Designing a nanobody against a sea squirt glutaredoxin

Our target is glutaredoxin-2, mitochondrial-like isoform X1, from Styela clava, or possibly one domain of it.

Target sequence: MDTVLMDSGLGFSIKMDKIEQFVNKEIKDNPVVVFSKSWCGYSGMAKTAFKDIGVKPKVIELDKIDDGAKIQQYLAKITGGNTVPRVFVHGKFIGGGSETRSMAKSGKLLELINKGA

Starting nanobody: QVQLVESGGGLVQAGGSLRLACIASGRTSSIKSMAWFRQAPGKEREFVAAINLGSGSTYYGESVKGRFTISRDNAKNTVYLQMNRLKPEDTAVYFCAAIRYPNDDPDVPGVRFFWGQGTQVTVSS

Backbone model:
Amino acid sequence: MDTVLMDSGLGFSIKMDKIEQFVNKEIKDNPVVVFSKSWCGYSGMAKTAFKDIGVKPKVIELDKIDDGAKIQQYLAKITGGNTVPRVFVHGKFIGGGSETRSMAKSGKLLELINKGA
Amino acid sequence: QVQLVESGGGLVQAGGSLRLACIASGRTSSIKSMAWFRQAPGKEREFVAAINLGSGSTYYGESVKGRFTISRDNAKNTVYLQMNRLKPEDTAVYFCAAIRYPNDDPDVPGVRFFWGQGTQVTVSS
Repeated sequence: MDTVLMDSGLGFSIKMDKIEQFVNKEIKDNPVVVFSKSWCGYSGMAKTAFKDIGVKPKVIELDKIDDGAKIQQYLAKITGGNTVPRVFVHGKFIGGGSETRSMAKSGKLLELINKGA
Repeated sequence: QVQLVESGGGLVQAGGSLRLACIASGRTSSIKSMAWFRQAPGKEREFVAAINLGSGSTYYGESVKGRFTISRDNAKNTVYLQMNRLKPEDTAVYFCAAIRYPNDDPDVPGVRFFWGQGTQVTVSS
């Protein structure tokens, strides 16, 4: 058994710790966060759902930032899926584009946004 | 700064109707949507209906769908809630909410809720 796991774990942990800190801070600090890719139709669906109810989400376009792939990897860990969008309201994962649109139509999205306010 | 004043509440018999109004004043051009919520004693505030002031799109809670209609008069900065076929379980304080971007700037993420004082609706058997 080599020590590579400790060394790579330390180096990996420092870099992934920075990724995790960024994601967790964005989710904590913003009522609504959409992790998105600018070309993705389902990401657009989520953005439209928020626009329709008068909410401007914090949008993080993973395809336009250098650490996008690592952020997506972390999002897969905490949400159980590696697709976009990943939508958070008051720090809680609520789903992707289809789930967000459904919640908007039923009023549950506004309830959730207000409840954490 | 947005101020909301509700009116039209009161006592009504089951099966009856009421029409609530919510007049917005202040920086009303920044309001993107308006909504009605309600709160019965001992219960959490519940979504009733919302309307996008630009598109006119409407949304309803399941317990009121088909019975309540939200509408707007943008010229009067007013939204209405027409409540038909009222039931005792509709008894609550009804609150108007205005929803807007935090700084009247669509590029700044977030949301602001502004609330009215509420108007009591009591539905008797």

Numbering runs sequentially along each chain and follows no antibody scheme. Every structure here is computed, and every outcome comes from comparing modelled interfaces, with nothing measured.

The site has two main parts: target residues K51 to K58, which run from a helix through a loop into a strand, and the mostly helical stretch from A104 to K115. The binder meets them with its three CDR loops and part of its framework. Each trial alters the best design so far, which we call the reference.

In the model, will P to I at position 109 let the binder engage the target more strongly?

Result: No, less strongly. This CDR3 proline rests against target K58. Isoleucine reaches target K56 and P57 as well, but binder I99 loses its contact with target L110. Proline's ring restricts the backbone, and that may matter more here than extra reach.

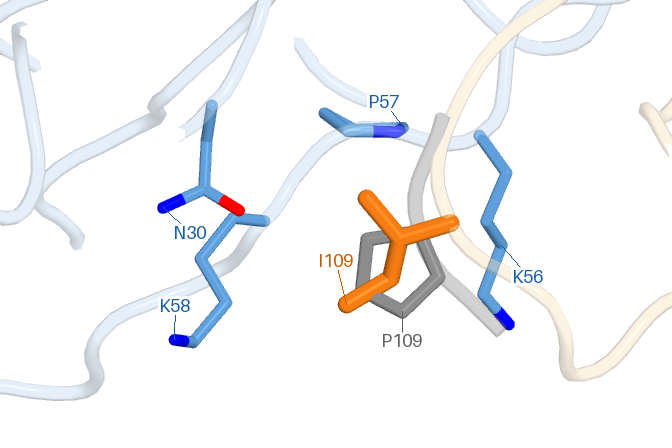
P to I at position 109, with the old side chain gray, the new one orange, and target N30, K56, P57 and K58 blue. Dashes in these pictures mark polar contacts in a single prediction; a bond that most other predictions lack is treated as absent in the text.

Would the variant with D to Y at position 107 and F to L at position 113 bind the target weaker than the reference, or stronger?

Result: Far weaker, by prediction. Within CDR3, D107 only grazes target K56, while F113 lies against target L110, I113 and N114. The variant cannot be placed reliably on the target. Leucine may cover that largely hydrophobic patch less well, but we cannot separate the two substitutions.

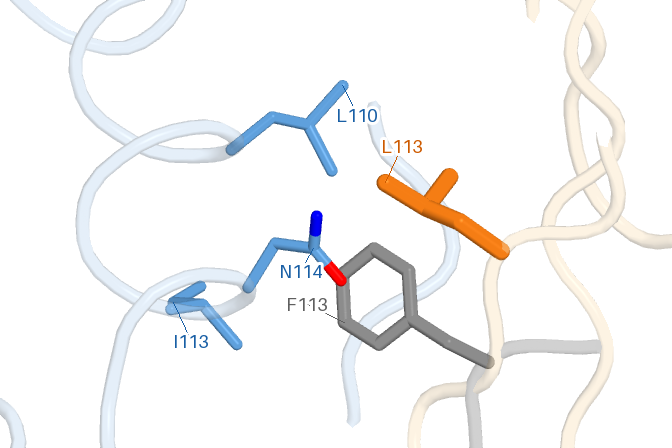
F to L at position 113, beside target L110, I113 and N114.

Is N to R at position 52 expected to increase the affinity of the binder for the target?

Result: No; a large decrease is expected. N52, in CDR2, makes a hydrogen bond to the backbone of target D52. With arginine, no dependable arrangement emerges. It too can donate hydrogen bonds, but is probably too long to replace a short amide here.

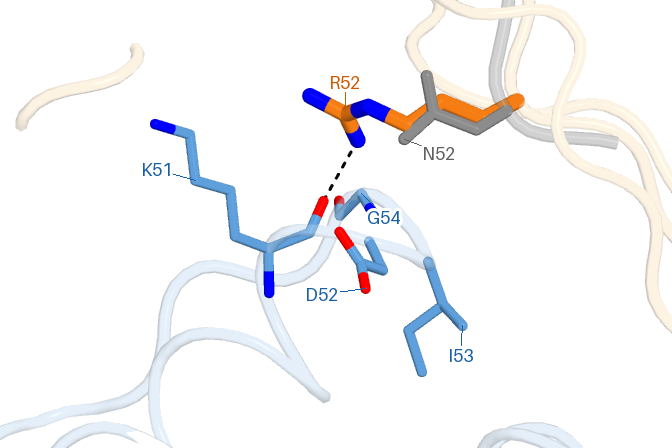
N to R at position 52, with target K51, D52, I53 and G54.

Will G to K at binder position 54 let the nanobody engage the target more strongly?

Result: Yes, more strongly, the model predicts. Neither residue at this CDR2 position keeps a contact with the target, so the contacts do not explain the gain. This variant becomes the reference.

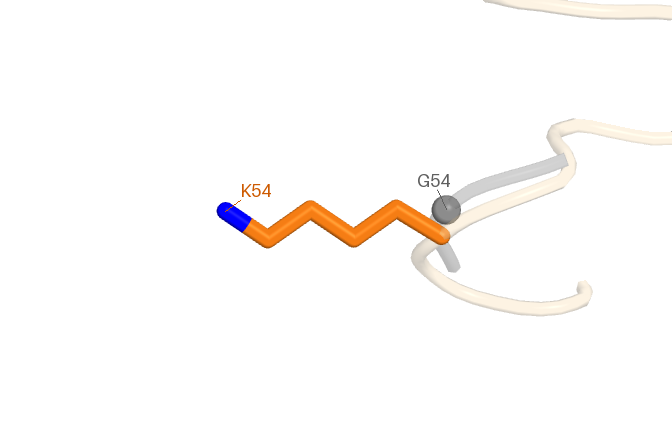
G to K at binder position 54, with no target residue near enough to draw.

Would the variant with F to Y at position 113 bind weaker than this reference, or stronger?

Result: Much weaker, as computed. Tyrosine adds just a hydroxyl to the ring that meets target L110, I113 and N114, yet the binder's placement becomes uncertain. The patch may lack either room or a hydrogen-bond partner for that polar group.

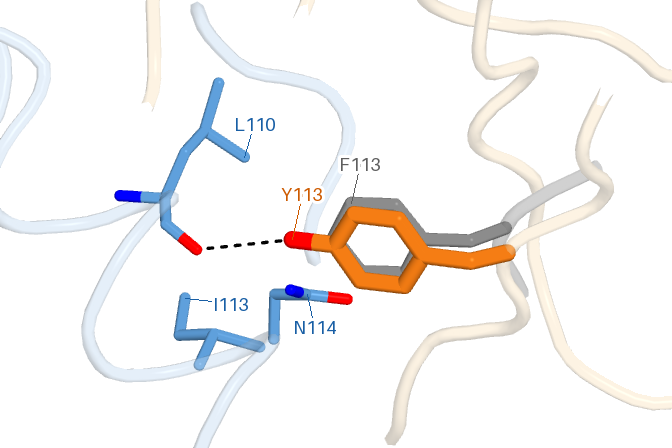
F to Y at position 113, beside target L110, I113 and N114.

Are R to G at position 100 and P to G at position 109, together, expected to increase affinity?

Result: No; a decrease is expected. In the reference, R100 brushes target G54 and P109 leans on target K56 and K58; neither glycine holds a contact. Binder I99 and Y101 also leave target G54, and binder F37 leaves target E111. New hydrogen bonds, from binder N52 to the target K51 backbone and from binder Y59 to target D52, do not compensate. Two glycines may make CDR3 too flexible.

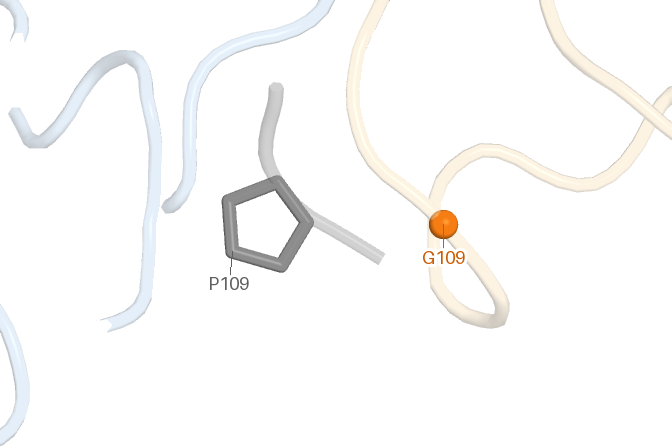
P to G at position 109, with the old binder laid onto the new pose and no target residue near enough to draw.

Will S to Y at position 33 let the binder engage the target more strongly?

Result: No, far less strongly, by prediction. This CDR1 serine sits against target I53 and hydrogen-bonds to its backbone. The tyrosine variant finds no convincing fit, which suggests that a large, rigid ring crowds this spot.

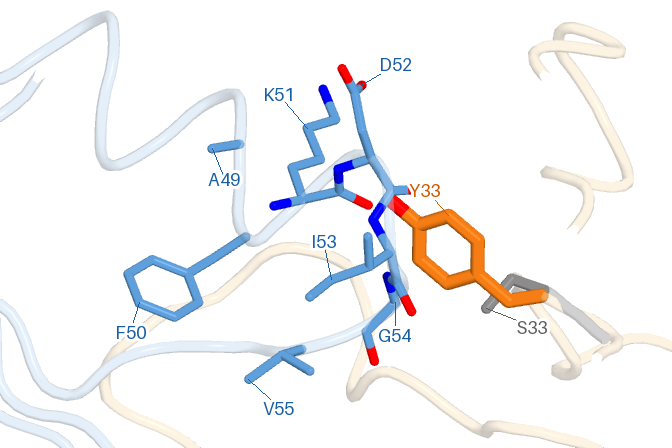
S to Y at position 33, laid onto the earlier design's pose, with target A49 through V55.

Would the variant with S to L at position 33 bind weaker than the reference, or stronger?

Result: Stronger, in the model. Leucine gives up serine's hydrogen bond but stays against target I53 and also reaches target L110. Burying a moderately sized nonpolar side chain against two others plausibly outweighs the lost bond. The reference now carries L33 and K54.

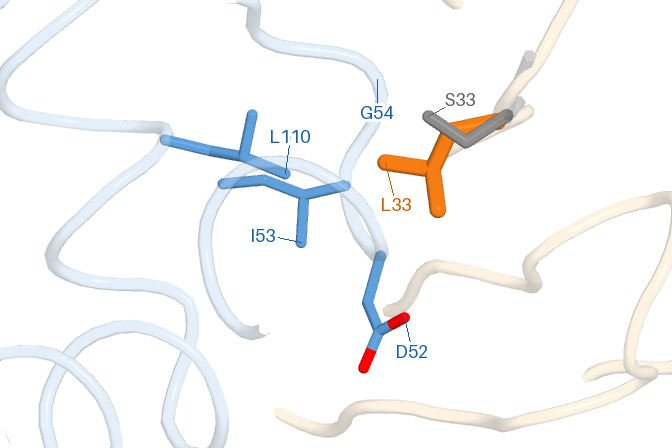
S to L at position 33, with target D52, I53, G54 and L110.

Is Y to H at position 59 expected to increase the binder's affinity?

Result: No; a steep decrease is expected. Y59, in CDR2, lies against target I53 and K105, and with histidine the model is unsure where the binder sits. A smaller, more polar ring is probably a poorer partner for isoleucine and for lysine's hydrocarbon stem.

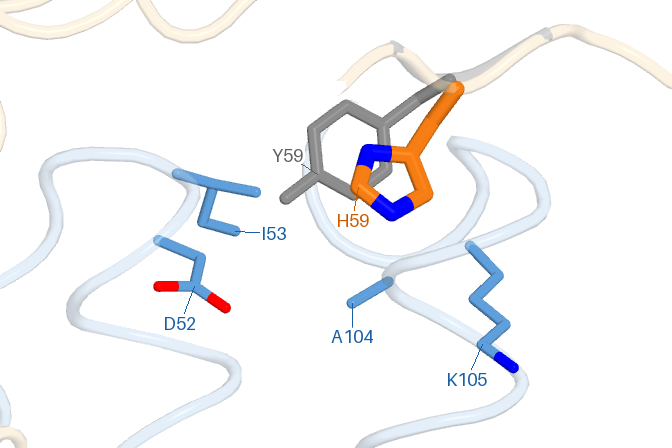
Y to H at position 59, laid onto the earlier design's pose, with target D52, I53, A104 and K105.

Will P to G at position 109, with V to T at position 111, let the binder engage the target more strongly?

Result: No, less strongly, as modelled. Glycine loses proline's contact with target K58. Threonine, like valine, touches target V55, but brings a hydroxyl toward a nonpolar neighbour. Either could be responsible, although all three variants lacking P109 have fallen behind.

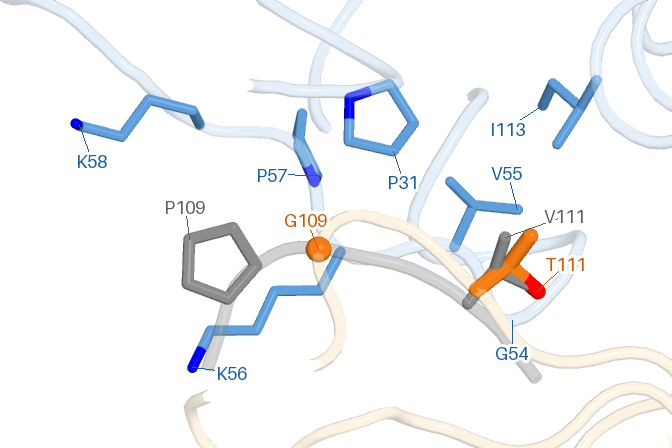
P to G at position 109 and V to T at position 111, with target P31, G54 through K58, and I113.

Would the variant with L to N at position 33 bind weaker than the reference, or stronger?

Result: Weaker, the prediction says. Asparagine keeps the contact with target I53 and hydrogen-bonds to the target D52 backbone, but no longer reaches target L110. Binder I99 now touches that leucine, and the backbone of binder P106 bonds to target K56. Since serine and asparagine both form hydrogen bonds here and both trail leucine, well-fitted nonpolar contact seems to count for more.

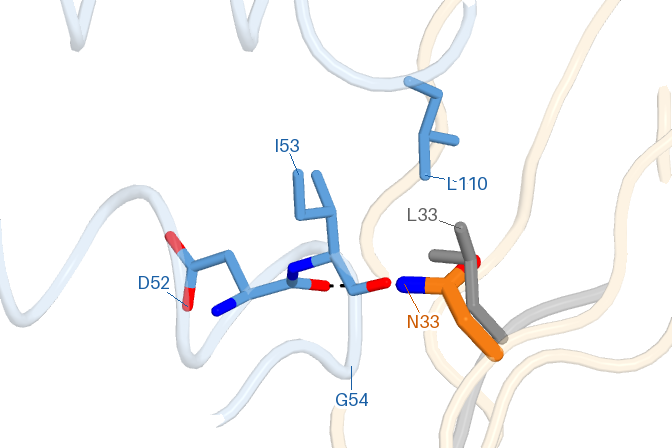
L to N at position 33, with target D52, I53, G54 and L110.

Are N to D at position 103 and R to K at position 112 expected to increase affinity?

Result: Yes, an increase is expected. Neither CDR3 position holds on to the target, before or after. Elsewhere in the loop, however, the P106 backbone gains a hydrogen bond to target K56, and P109 comes against the same lysine. The loop may settle differently, or the added negative charge may suit a lysine-rich site, but neither substitution can be credited alone. Both join the reference.

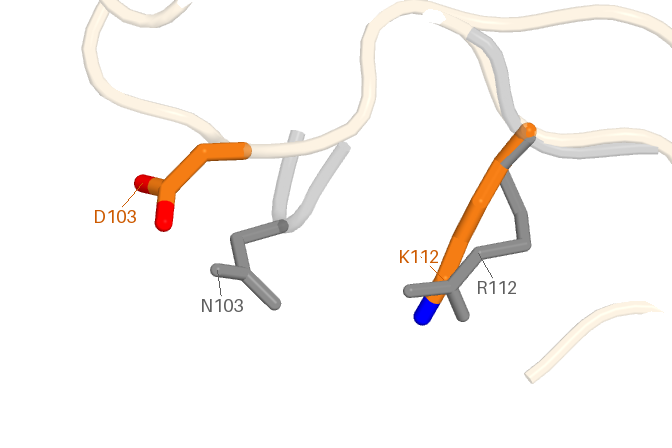
N to D at position 103 and R to K at position 112, with no target residue near enough to draw.

Will Y to R at position 101 let the binder engage the target more strongly?

Result: No, less strongly in the model. This CDR3 tyrosine spreads across target G54, V55 and K56. Arginine keeps only the K56 contact and brings its positive charge close to the lysine's. Lost coverage and repulsion probably both contribute.

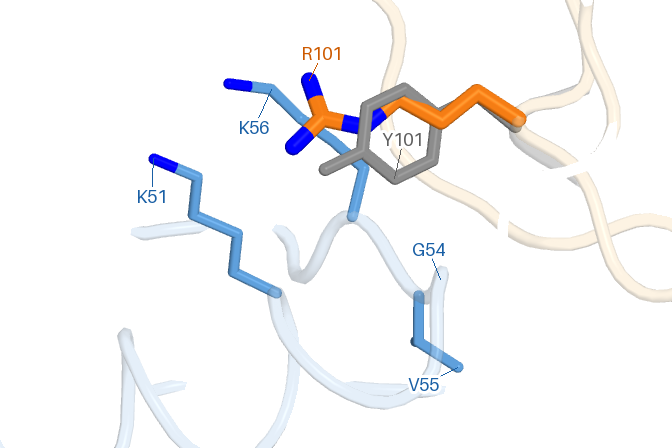
Y to R at position 101, with target K51, G54, V55 and K56.

Would the variant with G to K at position 110 bind weaker than the reference, or stronger?

Result: Far weaker, by prediction. G110, in CDR3, forms a backbone-to-backbone hydrogen bond with target K56, whereas lysine makes no lasting contact. Binder P106 also loses its bond to that residue, and binder I99 and F37 leave target G54 and E111 respectively, though binder L33 picks up target L110. Having no side chain may be what lets glycine bring the backbones together, and a positive charge may be unwelcome too.

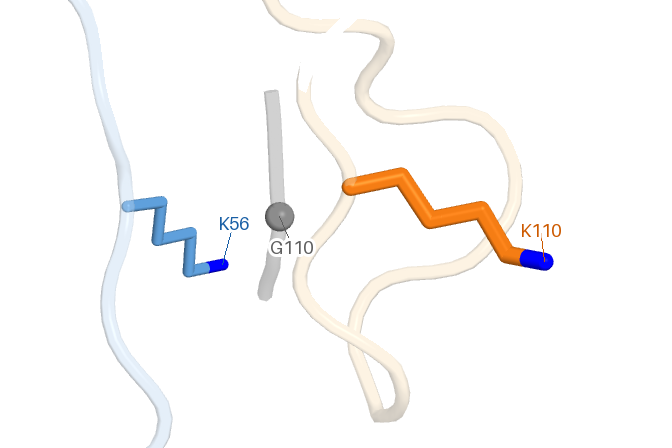
G to K at position 110, with target K56.

Are L to M at position 33 and Y to F at position 101 expected to increase affinity?

Result: No; a large decrease is expected. In the reference, L33 touches target I53, and Y101 covers target G54 to K56. Both substitutions look conservative, yet together they leave no trustworthy placement. Leucine's branched shape or tyrosine's hydroxyl may matter; we cannot tell which.

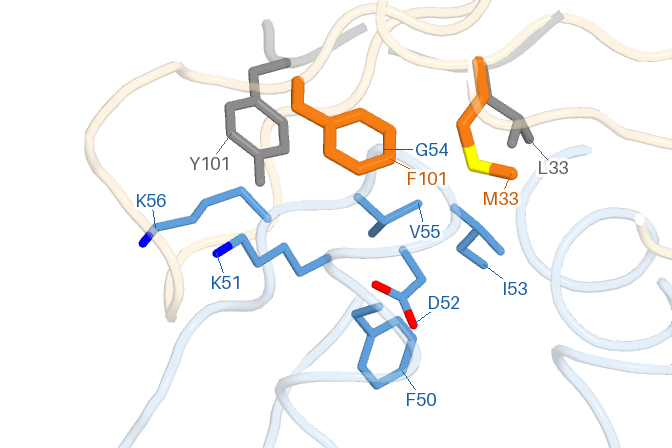
L to M at position 33 and Y to F at position 101, laid onto the earlier design's pose, with target F50 through K56.

The best design overall carries S to L at position 33, G to K at position 54, N to D at position 103 and R to K at position 112. Its interface is modelled with confidence, and it is predicted to bind far better than the starting nanobody.

Final sequence: QVQLVESGGGLVQAGGSLRLACIASGRTSSIKLMAWFRQAPGKEREFVAAINLKSGSTYYGESVKGRFTISRDNAKNTVYLQMNRLKPEDTAVYFCAAIRYPDDDPDVPGVKFFWGQGTQVTVSS

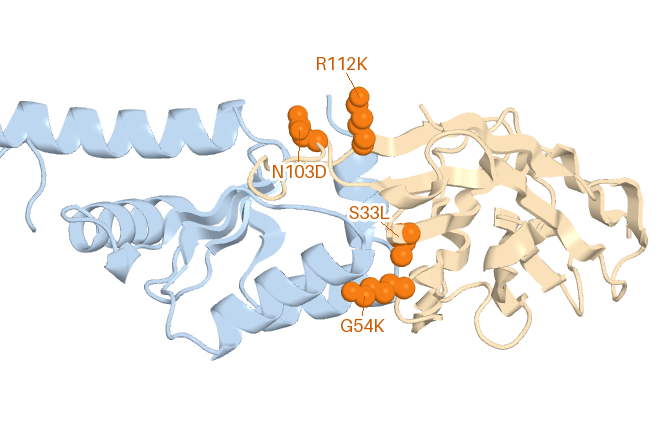
The final complex, with the target pale blue, the binder pale orange, and side chains that differ from the start as orange spheres.

So what does this target want from a binder? Along target G54 to K58, the predictions favor a close-fitting CDR3, with tyrosine at 101, proline at 109, and backbone hydrogen bonds from P106 and G110 to target K56. Near target D52 and I53, they favor a short amide at binder position 52 and a medium-sized nonpolar side chain, leucine, at 33. On the helical stretch they favor aromatic rings: binder Y59 against target K105, and binder F113 against target L110, I113 and N114. The framework also contributes, through F37, F47, W115 and a salt bridge from E44 to target K115, though no trial tests these.

Away from direct contact, the predictions favor binder K54 and the pairing of D103 with K112, for uncertain reasons. They argue against positive side chains at binder positions 101 and 110, beside target K56, and against arginine at 52, a bulky ring at 33, or more polar rings at 59 and 113.